Fitting a minibinder to a tyrosine phosphatase family protein

The site on this tyrosine phosphatase family protein from Actinomycetota poses a mixed chemical problem. Small and aliphatic side chains lie among charged ones on its helices, while the neighboring loops, rich in glycine and proline, expose backbone. A binder has to cover nonpolar surface without stranding the polar groups beside it.

Target sequence: MSAIKVPAHAWIVPGSLAIAERPGGGGRSHRVARRNAEMAWWHEQGVRTIVSAMRSHHALTEYARLGYGTRWFPLKDAVQARGEIPQLADEVAQLIACEPGAVLVHCDRVSEWLAAIDAAIRLRLGLAADVGAAFEQAGADGMPVGDLARELLDPWSVLPPAA

Starting binder, 78 residues: MTEVERVGEEVLAAVERLEAVERRLVEESGGSEPLHIYLMRSPEYNRAFIAAVRKALELKAAIRRANGEDPSAAAASQ

All structures here are computed, and every effect on binding is a judgment drawn from a predicted interface, with nothing measured.

The starting binder, our initial working design, engages mainly through its third helix. Its Phe49, Ile50, Val53, Ala56 and Leu57 supply packing, while its Asn46, Arg54, Lys60 and Arg64 donate hydrogen bonds.

With phenylalanine in place of the binder's Tyr45, predicted affinity falls. The tyrosine only grazes target Arg124, yet without its hydroxyl the binder cannot be placed reliably. So faint a contact does not explain the loss.

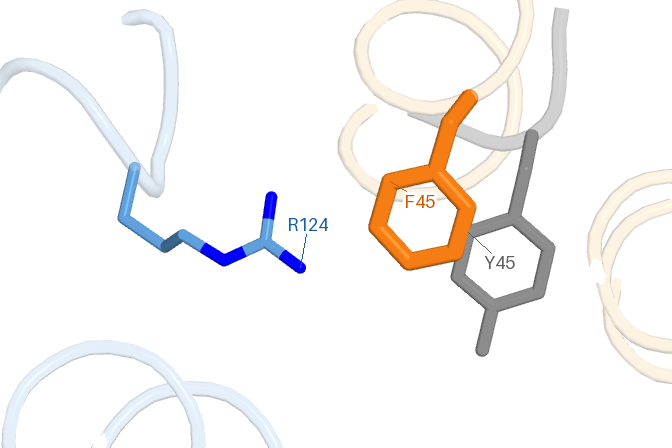
Phenylalanine in place of Tyr45 near target Arg124, with the old side chain gray, the new one orange and target residues blue. The close-ups each come from a single predicted structure, whose polar contacts are dashed; the description keeps to bonds found in a majority of the models.

Tryptophan in place of the binder's Arg54 is predicted to be strongly deleterious. The arginine donates a hydrogen bond to the backbone of target Gly126, and the mutant has no dependable binding mode. A bulky, rigid indole probably struggles to present its donor to that loop.

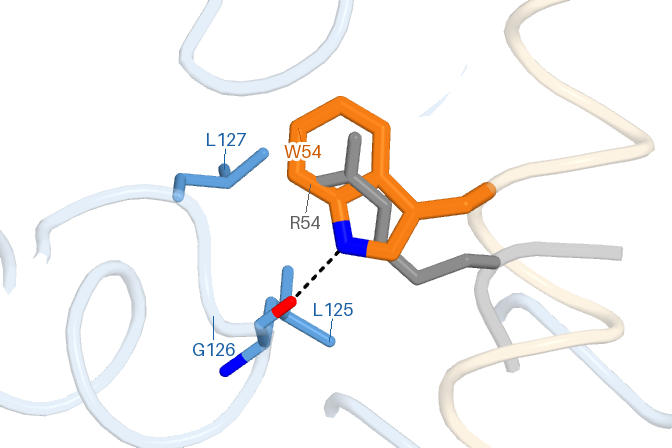
Tryptophan in place of Arg54, beside target Leu125, Gly126 and Leu127.

Valine in place of the same Arg54 gives a predicted loss, though a smaller one, and again an uncertain placement. Valine's side chain cannot hydrogen-bond, so it presumably leaves the target's backbone without a partner.

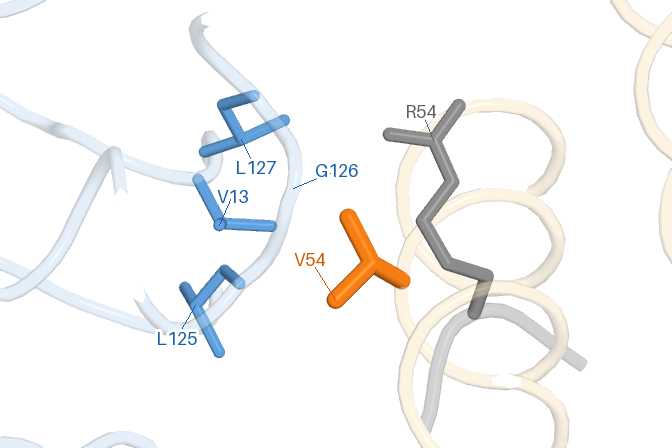
Valine in place of Arg54, with target Val13 and Leu125 to Leu127.

The next design has aspartate in place of Glu33, valine in place of Ile37, tyrosine in place of Phe49 and leucine in place of Val53. It is expected to be a much weaker binder, and its orientation is unresolved. The first two positions have no steady contact, whereas Phe49 lies against target Ala93, Gln94 and Arg124, and Val53 against Ala97. Crowding there is plausible, but no mutation can be singled out.

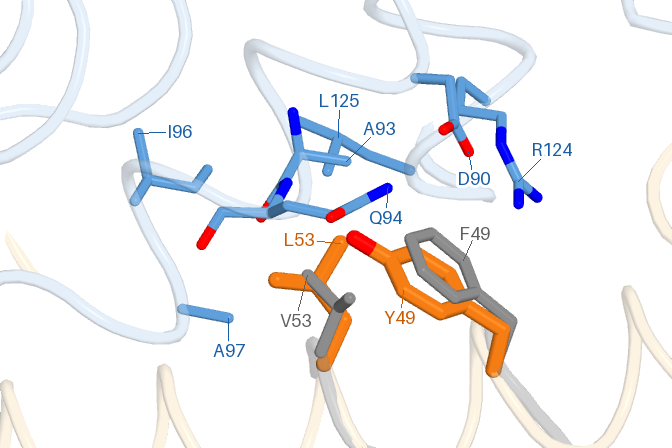
Tyrosine in place of Phe49 and leucine in place of Val53, overlaid on the earlier pose near target Ala93, Gln94, Ala97 and Arg124.

Phenylalanine in place of the binder's Val53, alone, makes predicted affinity fall sharply. No convincing complex emerges. Valine meets the small target Ala97, and I suspect the closely approaching helices leave little room for anything larger.

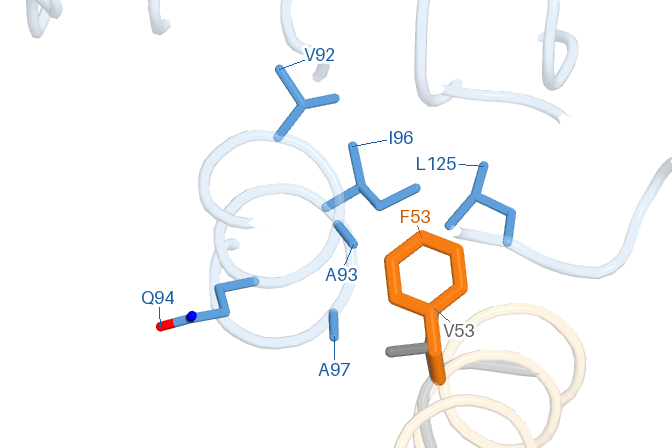
Phenylalanine in place of Val53, overlaid on the earlier pose near target Ala93, Ile96 and Ala97.

Glutamine in place of the binder's Asn46 brings a large predicted loss, with no settled docking. Asparagine hydrogen-bonds to target Arg124. Glutamine keeps the amide but carries it one methylene farther out, which suggests that reach matters as well as chemistry.

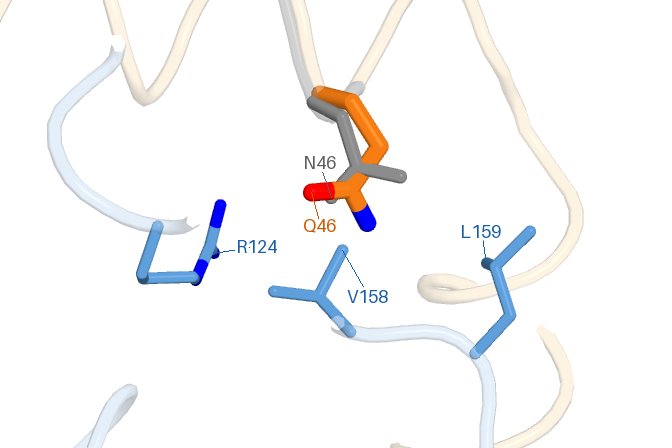
Glutamine in place of Asn46, overlaid on the earlier pose near target Arg124, Val158 and Leu159.

With tyrosine in place of Ile50, the binder is expected to be weaker. Isoleucine rests on target Leu125 and Gly126, while the mutant's position is doubtful. A long aromatic with a polar tip may fit that patch less well than a compact aliphatic group.

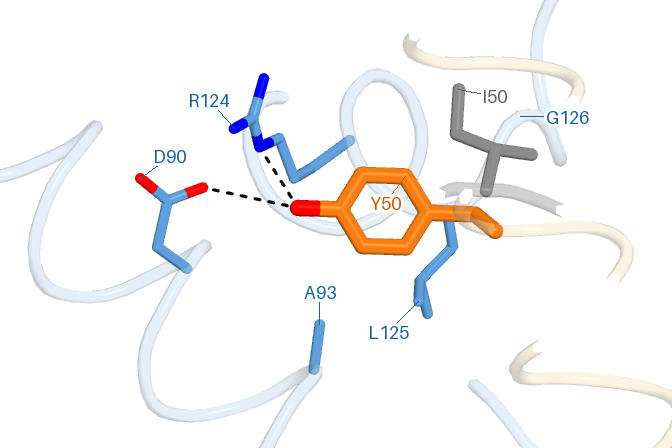
Tyrosine in place of Ile50, with target Arg124, Leu125 and Gly126.

Combining leucine in place of Ile37, glycine in place of Met40, leucine in place of Asn46 and arginine in place of Phe49 is predicted to be highly deleterious. No reliable arrangement is found. The design gives up Met40's packing on target Pro86 and Asn46's hydrogen bond, and puts a positive charge where Phe49 met target Arg124. Any of these could contribute.

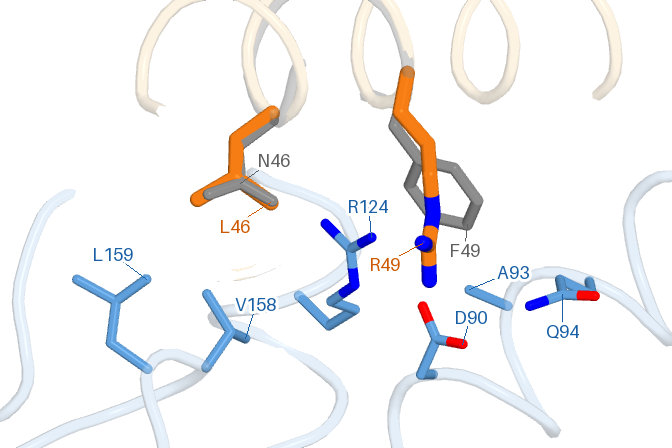
Arginine in place of Phe49 and leucine in place of Asn46, overlaid on the earlier pose near target Ala93, Gln94 and Arg124.

Methionine in place of the binder's Lys60 lowers predicted affinity steeply and leaves the docking ambiguous. Lysine's ammonium group bonds to the backbone of target Ile96 and Glu99, where a helix gives way to a loop. Methionine has similar length but no donor, so the polar tip is probably what counts.

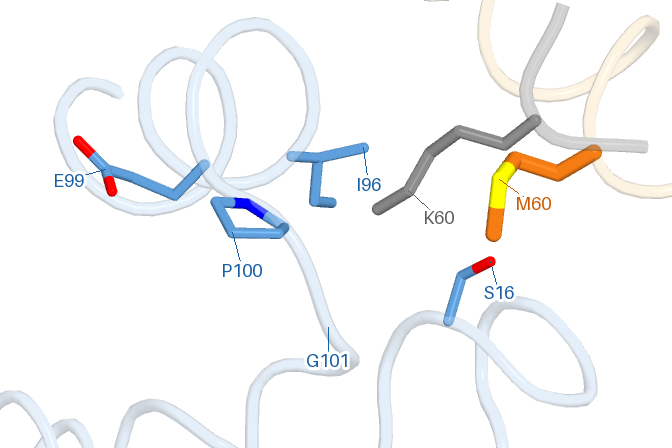
Methionine in place of Lys60, with target Ser16, Ile96 and Glu99.

With glutamine in place of the binder's Arg54, predicted affinity rises. The hydrogen bond moves from the backbone of target Gly126 to that of Leu125. Taken with tryptophan and valine, this suggests the loop suits a slim, flexible donor, with no need for positive charge. This becomes the working design.

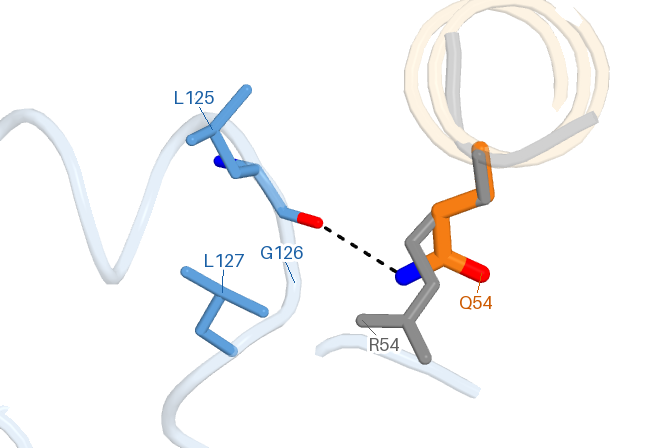
Glutamine in place of Arg54, beside target Leu125, Gly126 and Leu127.

Asparagine in place of the binder's Lys60 is expected to give a far weaker binder. It keeps the bond to the backbone of target Ile96 but loses the one to Glu99, and a new contact between binder Phe49 and target Asp90 does not compensate. Lysine seems to need its length as well as its donor.

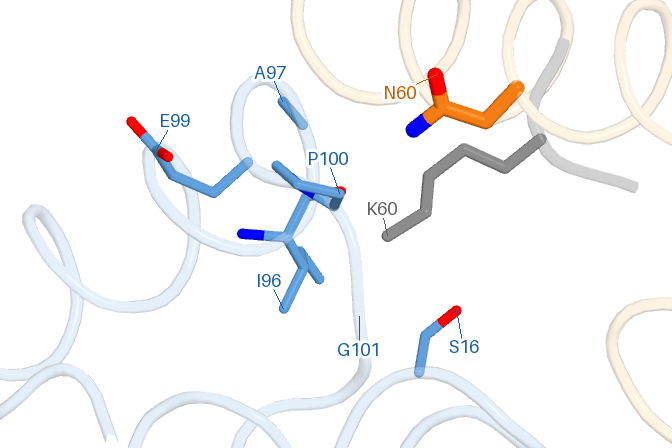
Asparagine in place of Lys60, with target Ile96, Glu99 and Pro100.

In the binder's C-terminal tail, leucine in place of Glu69, asparagine in place of Ser72, and prolines in place of Ala74 and Ala75 yield a large predicted gain. Where serine only brushed target Pro14, Asn72 packs against it and forms a backbone-to-backbone hydrogen bond with target Gly15. Pro74 settles on target Gly15 and Gly46, which the alanine did not steadily reach. Pro75 skims target Pro100, and Leu69, like the glutamate, has no lasting contact.

Elsewhere, binder Lys60 gains a hydrogen bond to target Ser16, and binder Ser77 packs on target Gln45. The prolines may stiffen the tail into a shape that fits these loops, although credit belongs to the set. All four mutations join Gln54 in the working design.

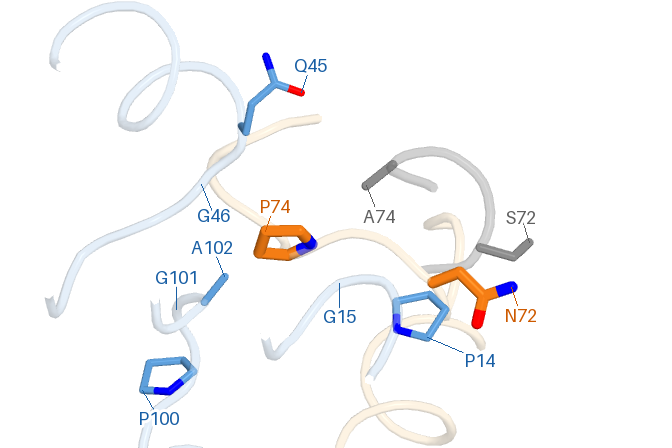
Proline in place of Ala74 and asparagine in place of Ser72, with the old binder overlaid on the new pose near target Pro14, Gly15 and Gly46.

Isoleucine in place of Arg47, aspartates in place of Asn72 and Ala73, and glutamate in place of Pro75 together cause a heavy predicted loss. The binder shifts, Asp72 only brushes target Pro14 and Gly15, and the backbone bond disappears, as do the contacts with target Ser16 and Gln45. Ile47 and Asp73 make no steady contact. Glu75 just reaches target Glu44, so charge repulsion may contribute, as may a looser tail.

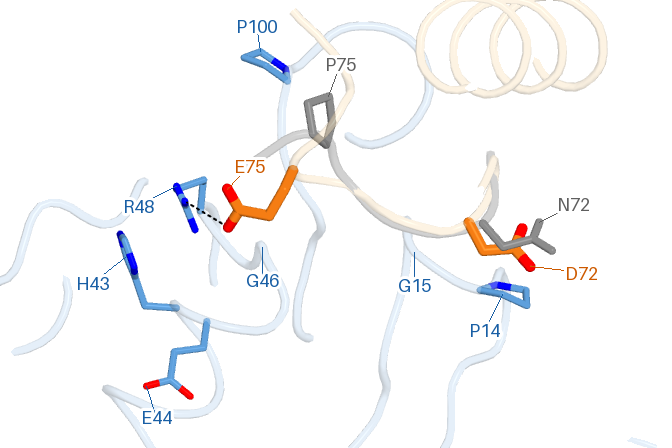
Aspartate in place of Asn72 and glutamate in place of Pro75, with target Pro14, Gly15 and Glu44.

Leucine in place of the binder's Pro43 is predicted to be very deleterious, leaving no trustworthy complex. The proline packs on target Pro160 from the start of the third helix. Its compact ring may both fit that contact and shape the backbone, which an open side chain would do poorly.

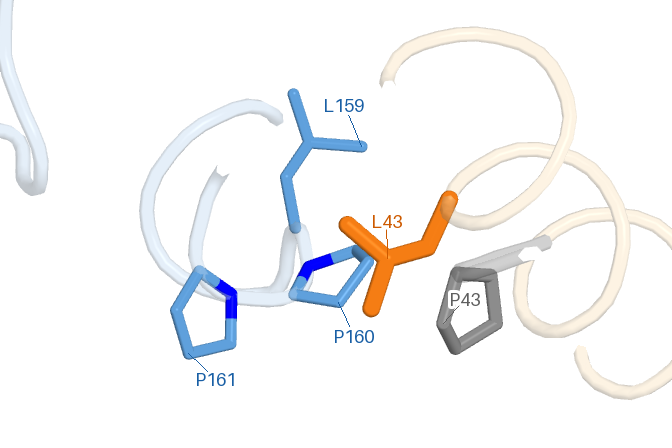
Leucine in place of Pro43, overlaid on the earlier pose near target Leu159, Pro160 and Pro161.

Predicted affinity drops greatly with tyrosine in place of Met40, isoleucine in place of Pro43, and leucines in place of Arg47 and Pro74. The binder's location becomes uncertain. Arg47 has no steady partner, but the others pack on target Pro86, Pro160 and the Gly15 and Gly46 pair, respectively. Losing Pro43 could suffice, given the leucine result, though the effects cannot be separated.

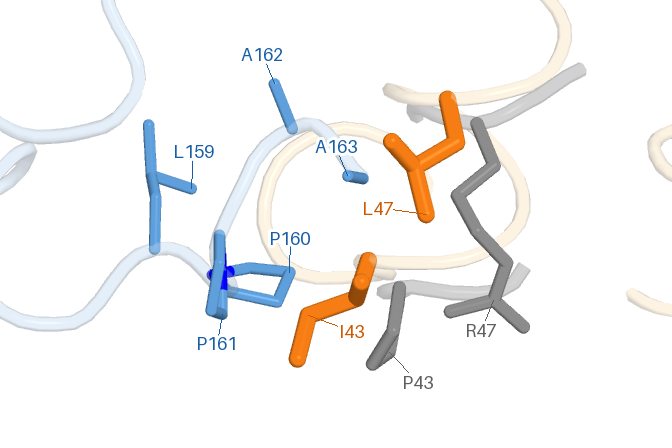
Leucine in place of Arg47 and isoleucine in place of Pro43, overlaid on the earlier pose near target Leu159 to Ala163.

A design with glutamine in place of Arg47, glutamate in place of Gln54, serine in place of Arg64 and methionine in place of Ala73 is expected to bind much more weakly. Glu54, lacking a side-chain donor, loses the bond to the backbone of target Leu125. Ser64 loses arginine's bonds to the backbone of target Gly15 and Pro100. Binder Lys60 also releases target Ser16 and Glu99, and binder Ser77 leaves target Gln45, while Gln47 and Met73 make only glancing contacts. The missing donors are likely causes, but neither is isolated.

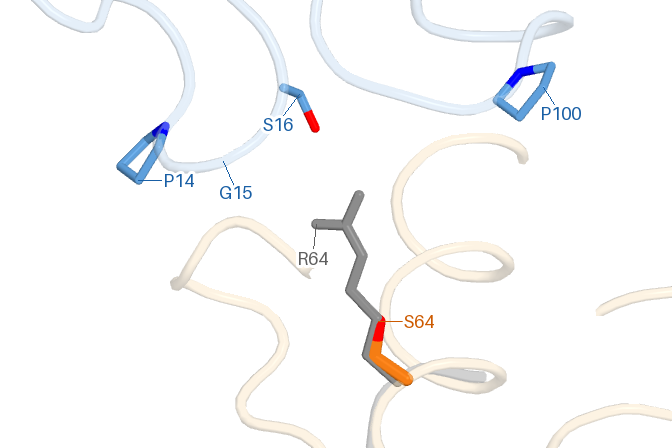
Serine in place of Arg64, with target Pro14, Gly15, Ser16 and Pro100.

The best design overall carries Gln54, Leu69, Asn72, Pro74 and Pro75. Its interface is confidently modelled, and it is predicted to bind far more strongly than the starting binder.

Final sequence: MTEVERVGEEVLAAVERLEAVERRLVEESGGSEPLHIYLMRSPEYNRAFIAAVQKALELKAAIRRANGLDPNAPPASQ

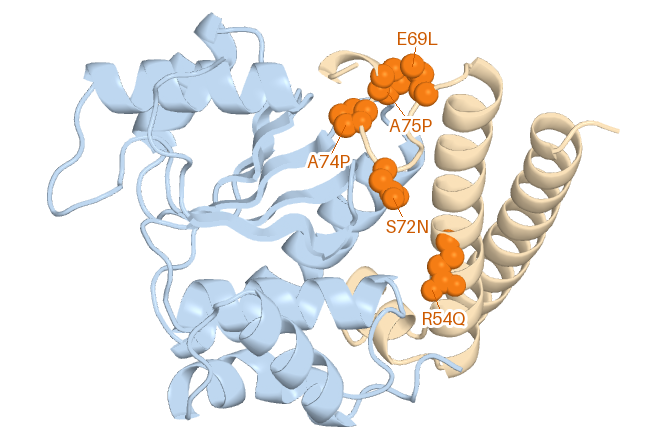
The final complex, with the target pale blue, the binder pale orange and side chains that differ from the start as orange spheres.

For this target, the predictions favor closely fitted nonpolar packing: binder Phe49 on target Ala93, Gln94 and Arg124, Ile50 on Leu125 and Gly126, and Pro43 on Pro160, with Met40 and Leu57 covering target Pro86 and Ile96. They also favor small side chains facing target Ala97, as with the binder's Ala56 and Val53, although the latter's contact is not steady in the final model.

Around that packing, they favor donors of suitable reach: binder Asn46 at target Arg124, Gln54 at the Leu125 backbone, Lys60 at Ser16 and the Ile96 and Glu99 backbone, and Arg64 at the Gly15 and Pro100 backbone. A proline-containing tail, with binder Asn72 and Pro74 against the target's glycine-bearing loops, is favored as a unit. They argue against aromatics at binder positions 50, 53 and 54, stripping Tyr45's hydroxyl, replacing Pro43, removing donors aimed at the target backbone and, more tentatively, loading the tail with acidic residues.